A helical minibinder against a bacterial surface antigen

A phenylalanine at the end of a helix is the landmark of this site on a bacterial surface antigen. It offers an aromatic ring and a backbone hydrogen-bonding partner on a surface otherwise rich in charged side chains.

Target sequence: MNDHQNEHPIHHDWRTDYSNRPYYGDLQREVPDIDYDRDLRSAYELGERERNLYGENARFEDSEPDLQTKWEEFKADSRLKWEHAKHAIKDAWDKI

Starting binder, 86 residues: SEERKRKLFEKTVYRMEAFLEQRERIIEKGEGTEEKLERAARYGVSSLKNFPPEVIEAVKKYLLSGKAKSSEDVEKFLEKIFKDLQ

In silico complex, binder last:
Amino acid sequence: MNDHQNEHPIHHDWRTDYSNRPYYGDLQREVPDIDYDRDLRSAYELGERERNLYGENARFEDSEPDLQTKWEEFKADSRLKWEHAKHAIKDAWDKI
Amino acid sequence: SEERKRKLFEKTVYRMEAFLEQRERIIEKGEGTEEKLERAARYGVSSLKNFPPEVIEAVKKYLLSGKAKSSEDVEKFLEKIFKDLQ
Repeated sequence: MNDHQNEHPIHHDWRTDYSNRPYYGDLQREVPDIDYDRDLRSAYELGERERNLYGENARFEDSEPDLQTKWEEFKADSRLKWEHAKHAIKDAWDKI
Repeated sequence: SEERKRKLFEKTVYRMEAFLEQRERIIEKGEGTEEKLERAARYGVSSLKNFPPEVIEAVKKYLLSGKAKSSEDVEKFLEKIFKDLQ
């Protein structure tokens, strides 16, 4: 909510913060050579972008089936399966 | 209604812009590019799920063509699509 009026798709600096998140260790175990640009950037982008489109009344839990489908469409080269990517997606979703 | 149509337009532009960003990443990596681009294009048009299939395919083909270079390109193309549908 402290975002400037620019509709930039990523408002939080996840590149400098992702390795500090409580779920990061689990992601590293799934993908030992996990890379922000390859594996995580799309997840954070999806969470932020879709939160902006769902609106303030949407709950992440109610949106999960749709977001899971969109993850497979948006993931590009990410090696994260939904069960792991969803934590990053939710993290970005909650930051909006 | 006009409000619903406008919101749908804006939502679709927003997702098509995301396709442009993903396109650069997918092409840079090189492997499995066609399949990954197709999936990204499906995301880009996901707001149009209730449109006629031929319209959805036309927008997907536009995205996959590489002709869209900027948000302005996407907006102008989508404006034409929405105008033609009445």

Every structure and outcome here is a computed prediction of binding, and nothing has been measured.

The phenylalanine is the target's F74. The binder's first helix runs along the target helix carrying R41, S42, E45, R49, E50 and L53, while its second helix meets K70, E73, F74 and the loop just beyond. Each trial makes one replacement in the binder and is compared with the working design, the best so far.

The run begins with Q22L. The binder's Q22, in the first helix, hydrogen-bonds to the target's S42 and the backbone of F74, and also rests against F74. The replacement is predicted to be strongly deleterious, and no reliable complex emerges. Leucine can make neither hydrogen bond, so the likely loss is a polar bridge between two segments of the target.

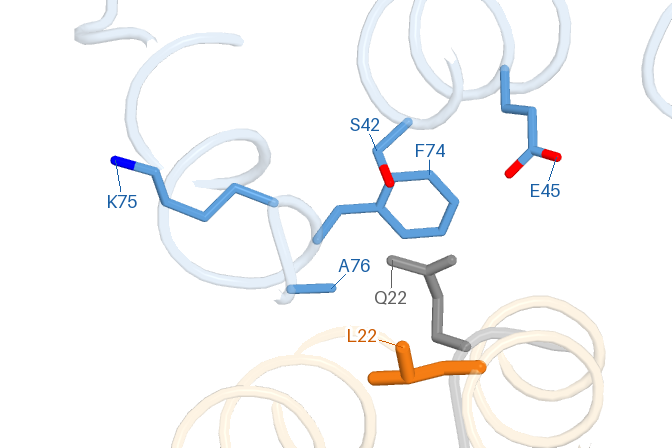
Q22L laid onto the earlier pose near S42 and F74, with the old side chain gray, the new one orange and target residues blue. Only one of the repeated predictions is pictured each time, with dashes for its possible hydrogen bonds; the text counts only contacts that most of the models share.

Q22F puts an aromatic ring in place of the same bridging glutamine. It is predicted to be severely damaging, with the binder's placement left uncertain. Any stacking on the target's F74 apparently cannot pay for the added bulk and missing hydrogen bonds.

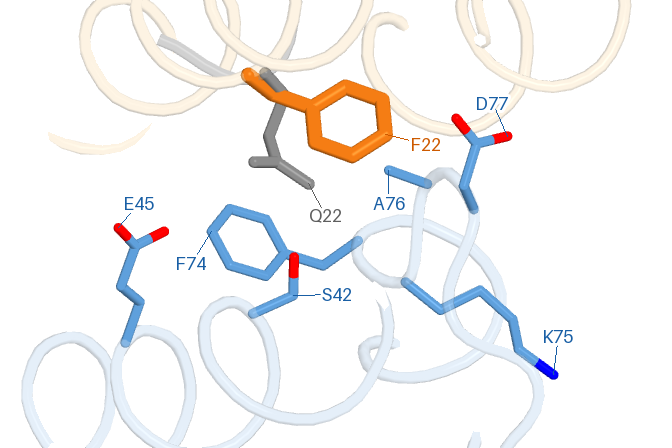
Q22F laid onto the earlier pose, beside the target's S42, E45 and F74.

In the second helix, Y43F removes just a hydroxyl. The binder's Y43 lies against the target's L46, E50, K70, E73 and F74 and hydrogen-bonds to E50. This is predicted to be highly deleterious, and the model finds no convincing pose. Since the ring is retained, the hydroxyl's bond to E50 is probably essential to seating it.

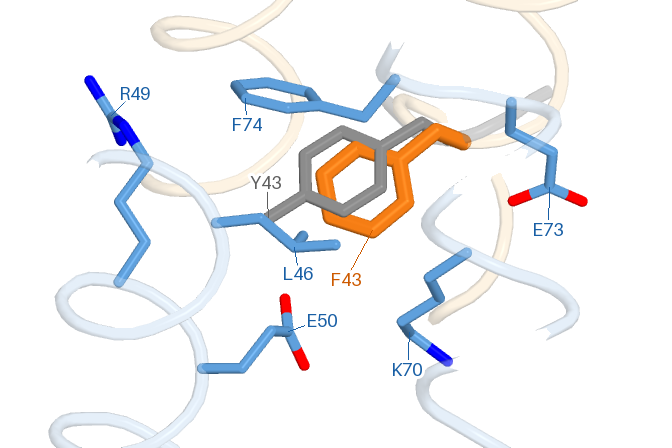
Y43F laid onto the earlier pose, among the target's L46, E50, K70 and F74.

Y14V shortens a first-helix tyrosine that covers the target's R49, N52 and L53 and hydrogen-bonds to N52. The change is predicted to be very damaging, giving no dependable docking. Valine presumably covers too little of that patch, and it has no polar tip for N52.

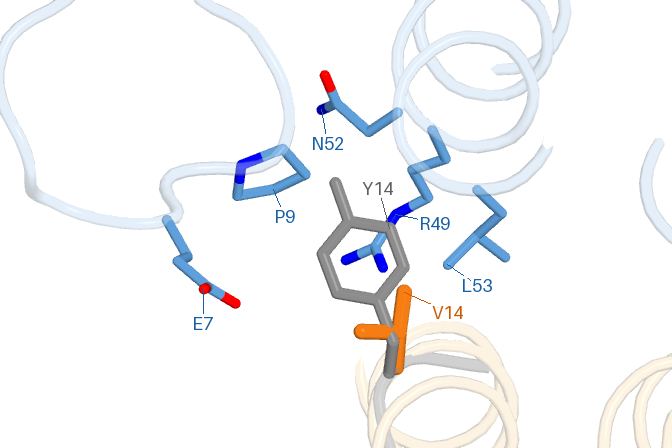
Y14V laid onto the earlier pose, by the target's R49, N52 and L53.

K36G strips a second-helix lysine that leans on the target's D77 and forms a salt bridge with it. Its effect is predicted to be strongly deleterious. The glycine only grazes A76 and D77. The binder's T33 and R39 gain hydrogen bonds to D77 and the A76 backbone, respectively, while its K29 approaches the target's similarly charged R41. The lost salt bridge, that repulsion or glycine's tendency to loosen a helix could each contribute.

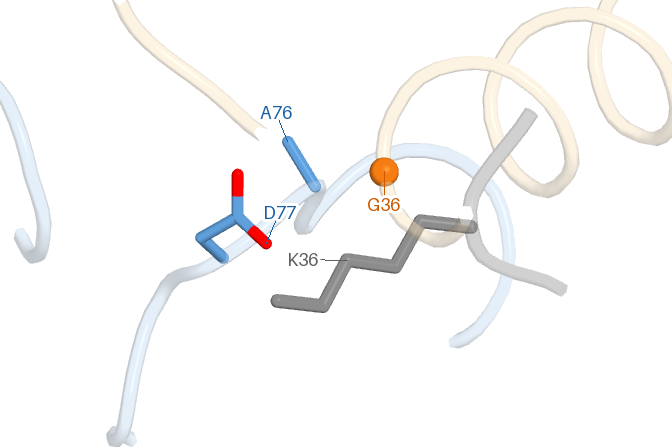
K36G with the target's A76 and D77.

Q22R lengthens the residue linking the target's S42 and F74 and makes it positive. The swap is predicted to be very damaging. Yet arginine keeps both hydrogen bonds and the F74 packing, and adds a salt bridge to E45. These contacts do not explain the result, though they suggest that hydrogen bonding alone is insufficient here.

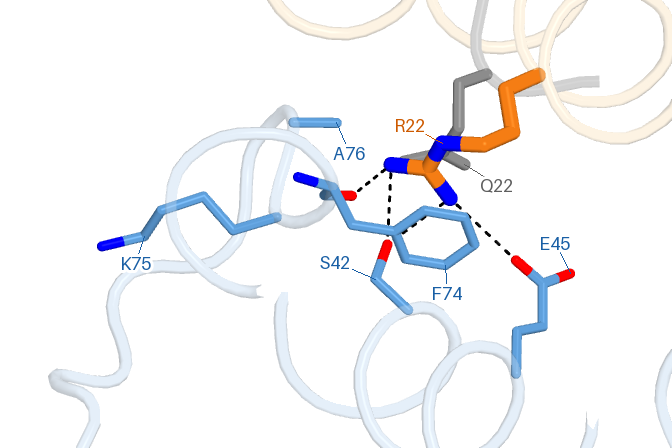
Q22R with the target's S42, E45 and F74.

With Y43N, a small amide replaces the tyrosine that spans the target's L46 and F74 and bonds to E50. This is predicted to be severely deleterious, leaving no credible binding mode. Asparagine is polar but probably too short to fill the space or reach E50. Taken with the phenylalanine result, this suggests a need for ring and hydroxyl together.

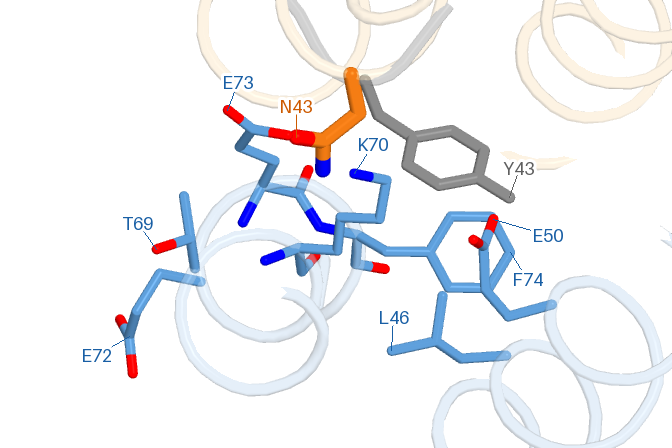
Y43N laid onto the earlier pose, near the target's L46, E50 and F74.

K29P alters a lysine toward the end of the first helix that just brushes the target's D77. It is predicted to be neutral, and the working design stays as it is. Proline makes no lasting target contact, and the binder's Y14 stops packing on N52. The lysine probably contributes little, and a helix end may accommodate proline more readily than its middle would.

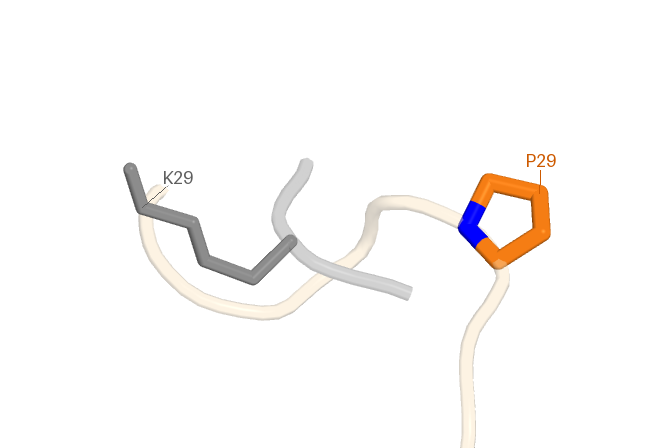
K29P, with the old binder laid onto the new pose and no target residue close enough to draw.

About a turn earlier, I26S changes an isoleucine that sits against the target's A76. The replacement is predicted to be highly damaging, with no well-defined complex. A small polar serine would give up this hydrophobic contact and might also weaken the binder's own packing.

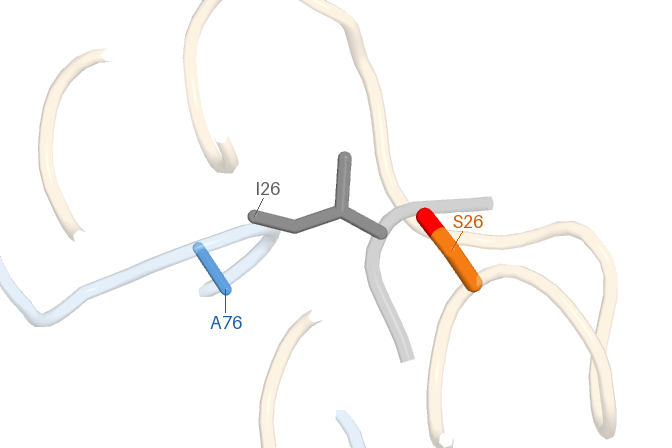
I26S laid onto the earlier pose, next to the target's A76.

R25Q neutralizes a first-helix arginine with mixed surroundings: it pairs with the target's E45 but also lies against the positive R41. It is predicted to be strongly deleterious, and the docking becomes unreliable. The salt bridge and the long side chain's packing seem to outweigh any repulsion from R41.

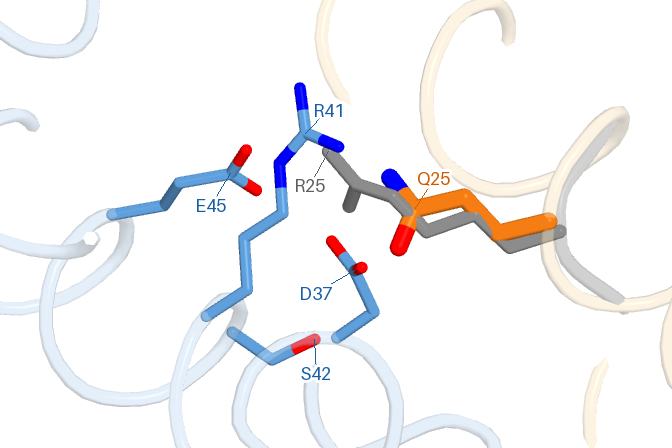
R25Q laid onto the earlier pose, near the target's R41 and E45.

Q22P places proline within the first helix, where glutamine bonds to the target's S42 and F74. This is predicted to be severely damaging, yielding no trustworthy pose. Proline cannot reproduce those bonds and is likely to distort the helix as well.

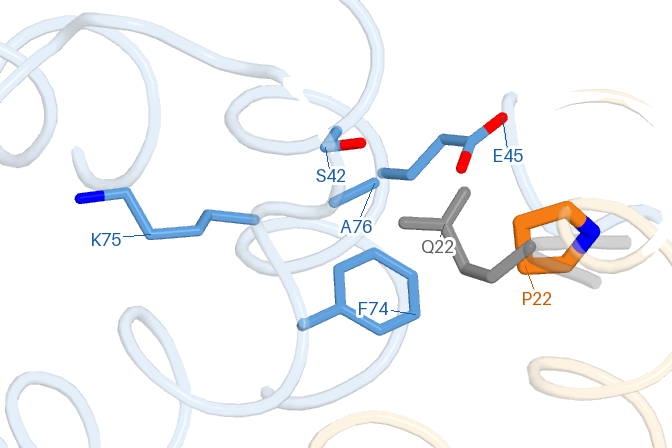
Q22P laid onto the earlier pose, by the target's S42 and F74.

A18V adds two methyl groups to a first-helix alanine that nestles against the target's R49. It is predicted to be very deleterious, and the model cannot place the binder with confidence. The helices probably approach too closely here for a branched side chain.

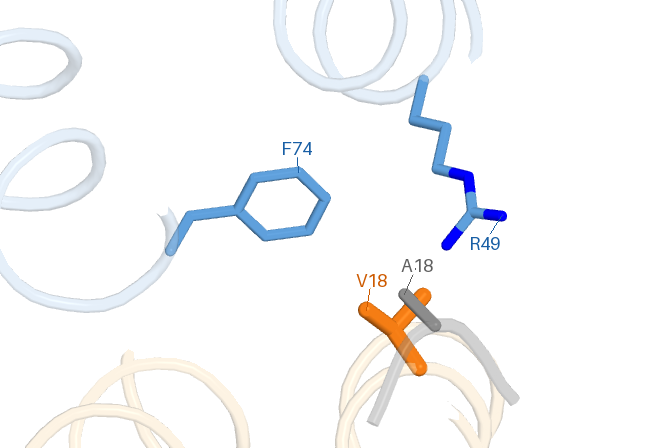
A18V with the target's R49 and F74.

In Y14R, arginine takes over from the tyrosine lying across the target's R49, N52 and L53. The exchange is predicted to be highly damaging, with no settled pose. Arginine has length and hydrogen-bond donors, but would bring positive charge near R49 and, like valine, lacks the aromatic ring this patch seems to favor.

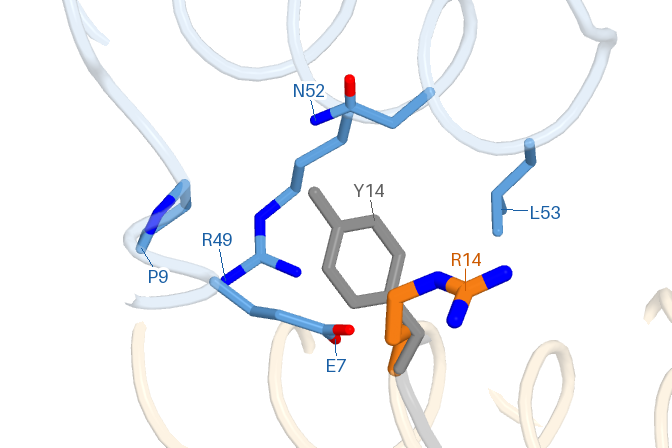
Y14R laid onto the earlier pose, beside the target's R49, N52 and L53.

Its neighbor is the subject of R15Y. The binder's R15 forms a salt bridge with the target's E50 and touches L53 and K70, the latter sharing its charge. The replacement is predicted to be strongly beneficial, and it enters the working design. Tyrosine hydrogen-bonds to both E50 and K70 and packs against E50 and L53, although the binder's Y14 and Y43 lose their packing on N52 and E50, respectively. A hydroxyl can donate to a carboxylate and accept from a lysine, so it plausibly satisfies both partners while removing the repulsion.

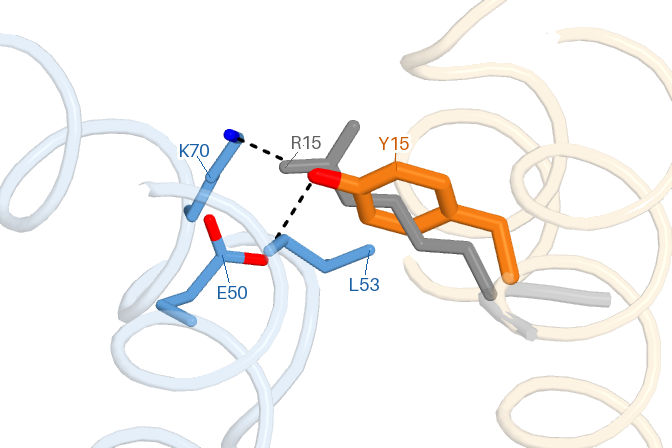
R15Y with the target's E50, L53 and K70.

On this background, S46R enlarges a binder loop serine that only skims the target's K70 and E73. It is predicted to be very damaging, and no reliable arrangement is found. Arginine might have paired with E73, but crowding or repulsion from K70 may dominate.

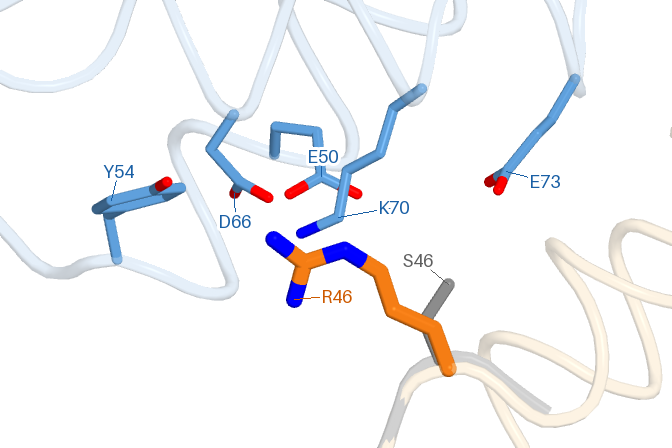
S46R laid onto the earlier pose, near the target's K70 and E73.

Y15W exchanges the new tyrosine, bonded to the target's E50 and K70 and resting on L53, for a larger aromatic. This is predicted to be strongly deleterious, leaving the pose in doubt. Tryptophan can donate a hydrogen bond but cannot serve as acceptor in the same way. Tyrosine's advantage therefore seems to lie in its size and hydroxyl, beyond being aromatic and uncharged.

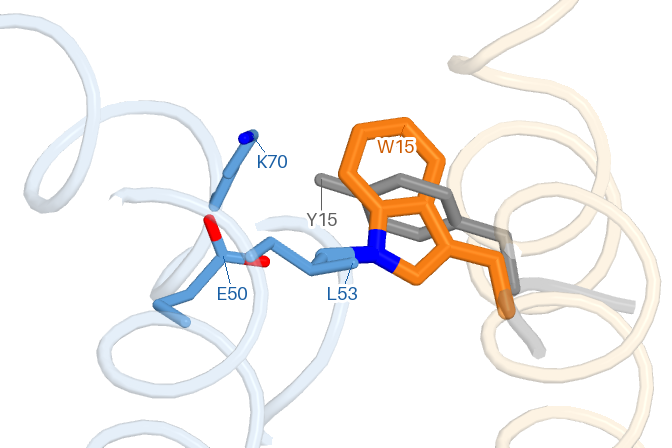
Y15W with the target's E50, L53 and K70.

A18V is now tried with Y15 present, the alanine still lying against the target's R49. It is again predicted to be severely damaging, without a dependable complex. The nearby tyrosine apparently makes no extra room.

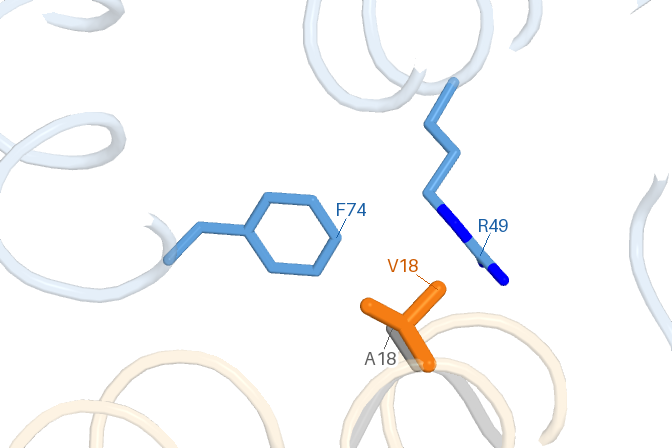
A18V laid onto the earlier pose, by the target's R49 and F74.

K29S shortens the lysine toward the end of the first helix, which in the working design now rests on the target's D77. The replacement is predicted to be advantageous and is carried forward. Serine keeps that contact and adds none, so the contacts leave the gain unexplained. Losing lysine may not be the whole reason, since proline was neutral here, albeit before R15Y.

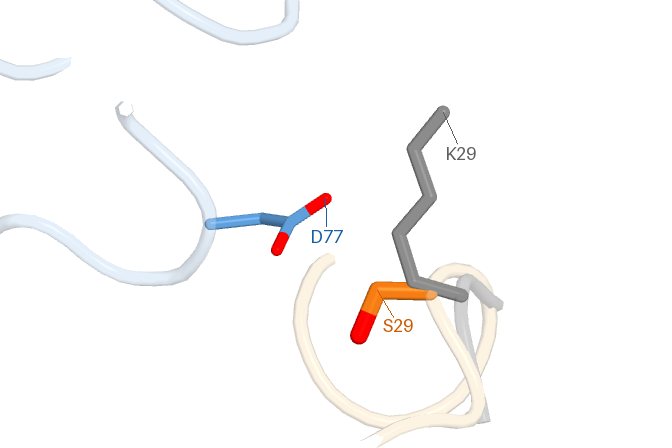
K29S with the target's D77.

A18L offers a longer hydrophobic side chain where alanine meets the target's R49. It is predicted to be highly deleterious, with no convincing docked structure. Leucine suits helices better than valine does, so their shared result points to bulk as the likely problem.

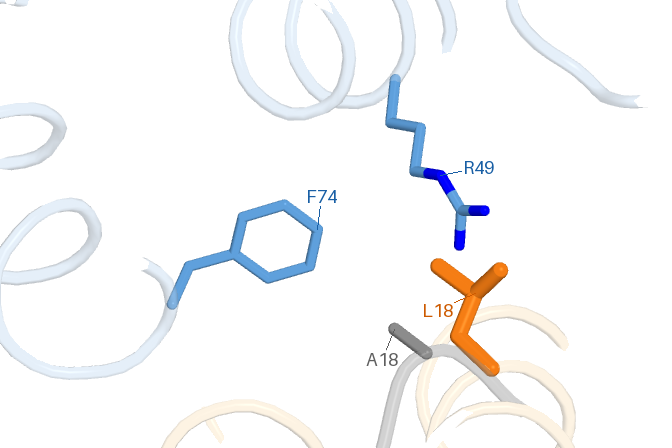
A18L with the target's R49 and F74.

The best design overall is R15Y+K29S. It has a confidently modelled interface and is predicted to bind far better than the start, with R15Y supplying the larger step.

Final sequence: SEERKRKLFEKTVYYMEAFLEQRERIIESGEGTEEKLERAARYGVSSLKNFPPEVIEAVKKYLLSGKAKSSEDVEKFLEKIFKDLQ

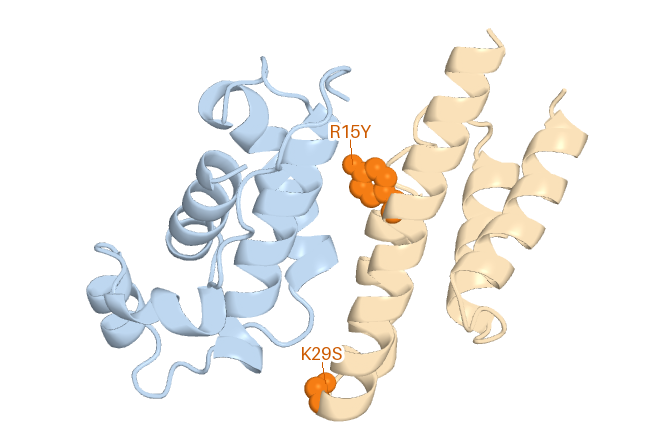
The final complex, with the target pale blue, the binder pale orange and the side chains that differ from the start as orange spheres.

For this target, the predictions favor a binder with three tyrosines that combine packing with hydrogen bonding: Y14 over the target's R49 and L53, bonded to N52; Y15 bridging E50 and K70; and Y43 against L46 and F74, bonded to E50. They favor glutamine at binder position 22 to link the target's S42 with the F74 backbone, arginine at 25 for E45, and hydrophobic isoleucine at 26 for A76. Small side chains are preferred at binder positions 18, 29 and 46, namely alanine against the target's R49 and serines near D77 and K70. Lysine is favored over glycine at 36, although its D77 salt bridge is absent from the final model.

The predictions argue against added bulk at binder position 18, arginine at 14, 15 or 46 beside the target's own positive charges, and trading the polar tips at 15, 22 and 43 for more hydrophobic groups. Even an extra salt bridge, as with Q22R, need not improve predicted binding.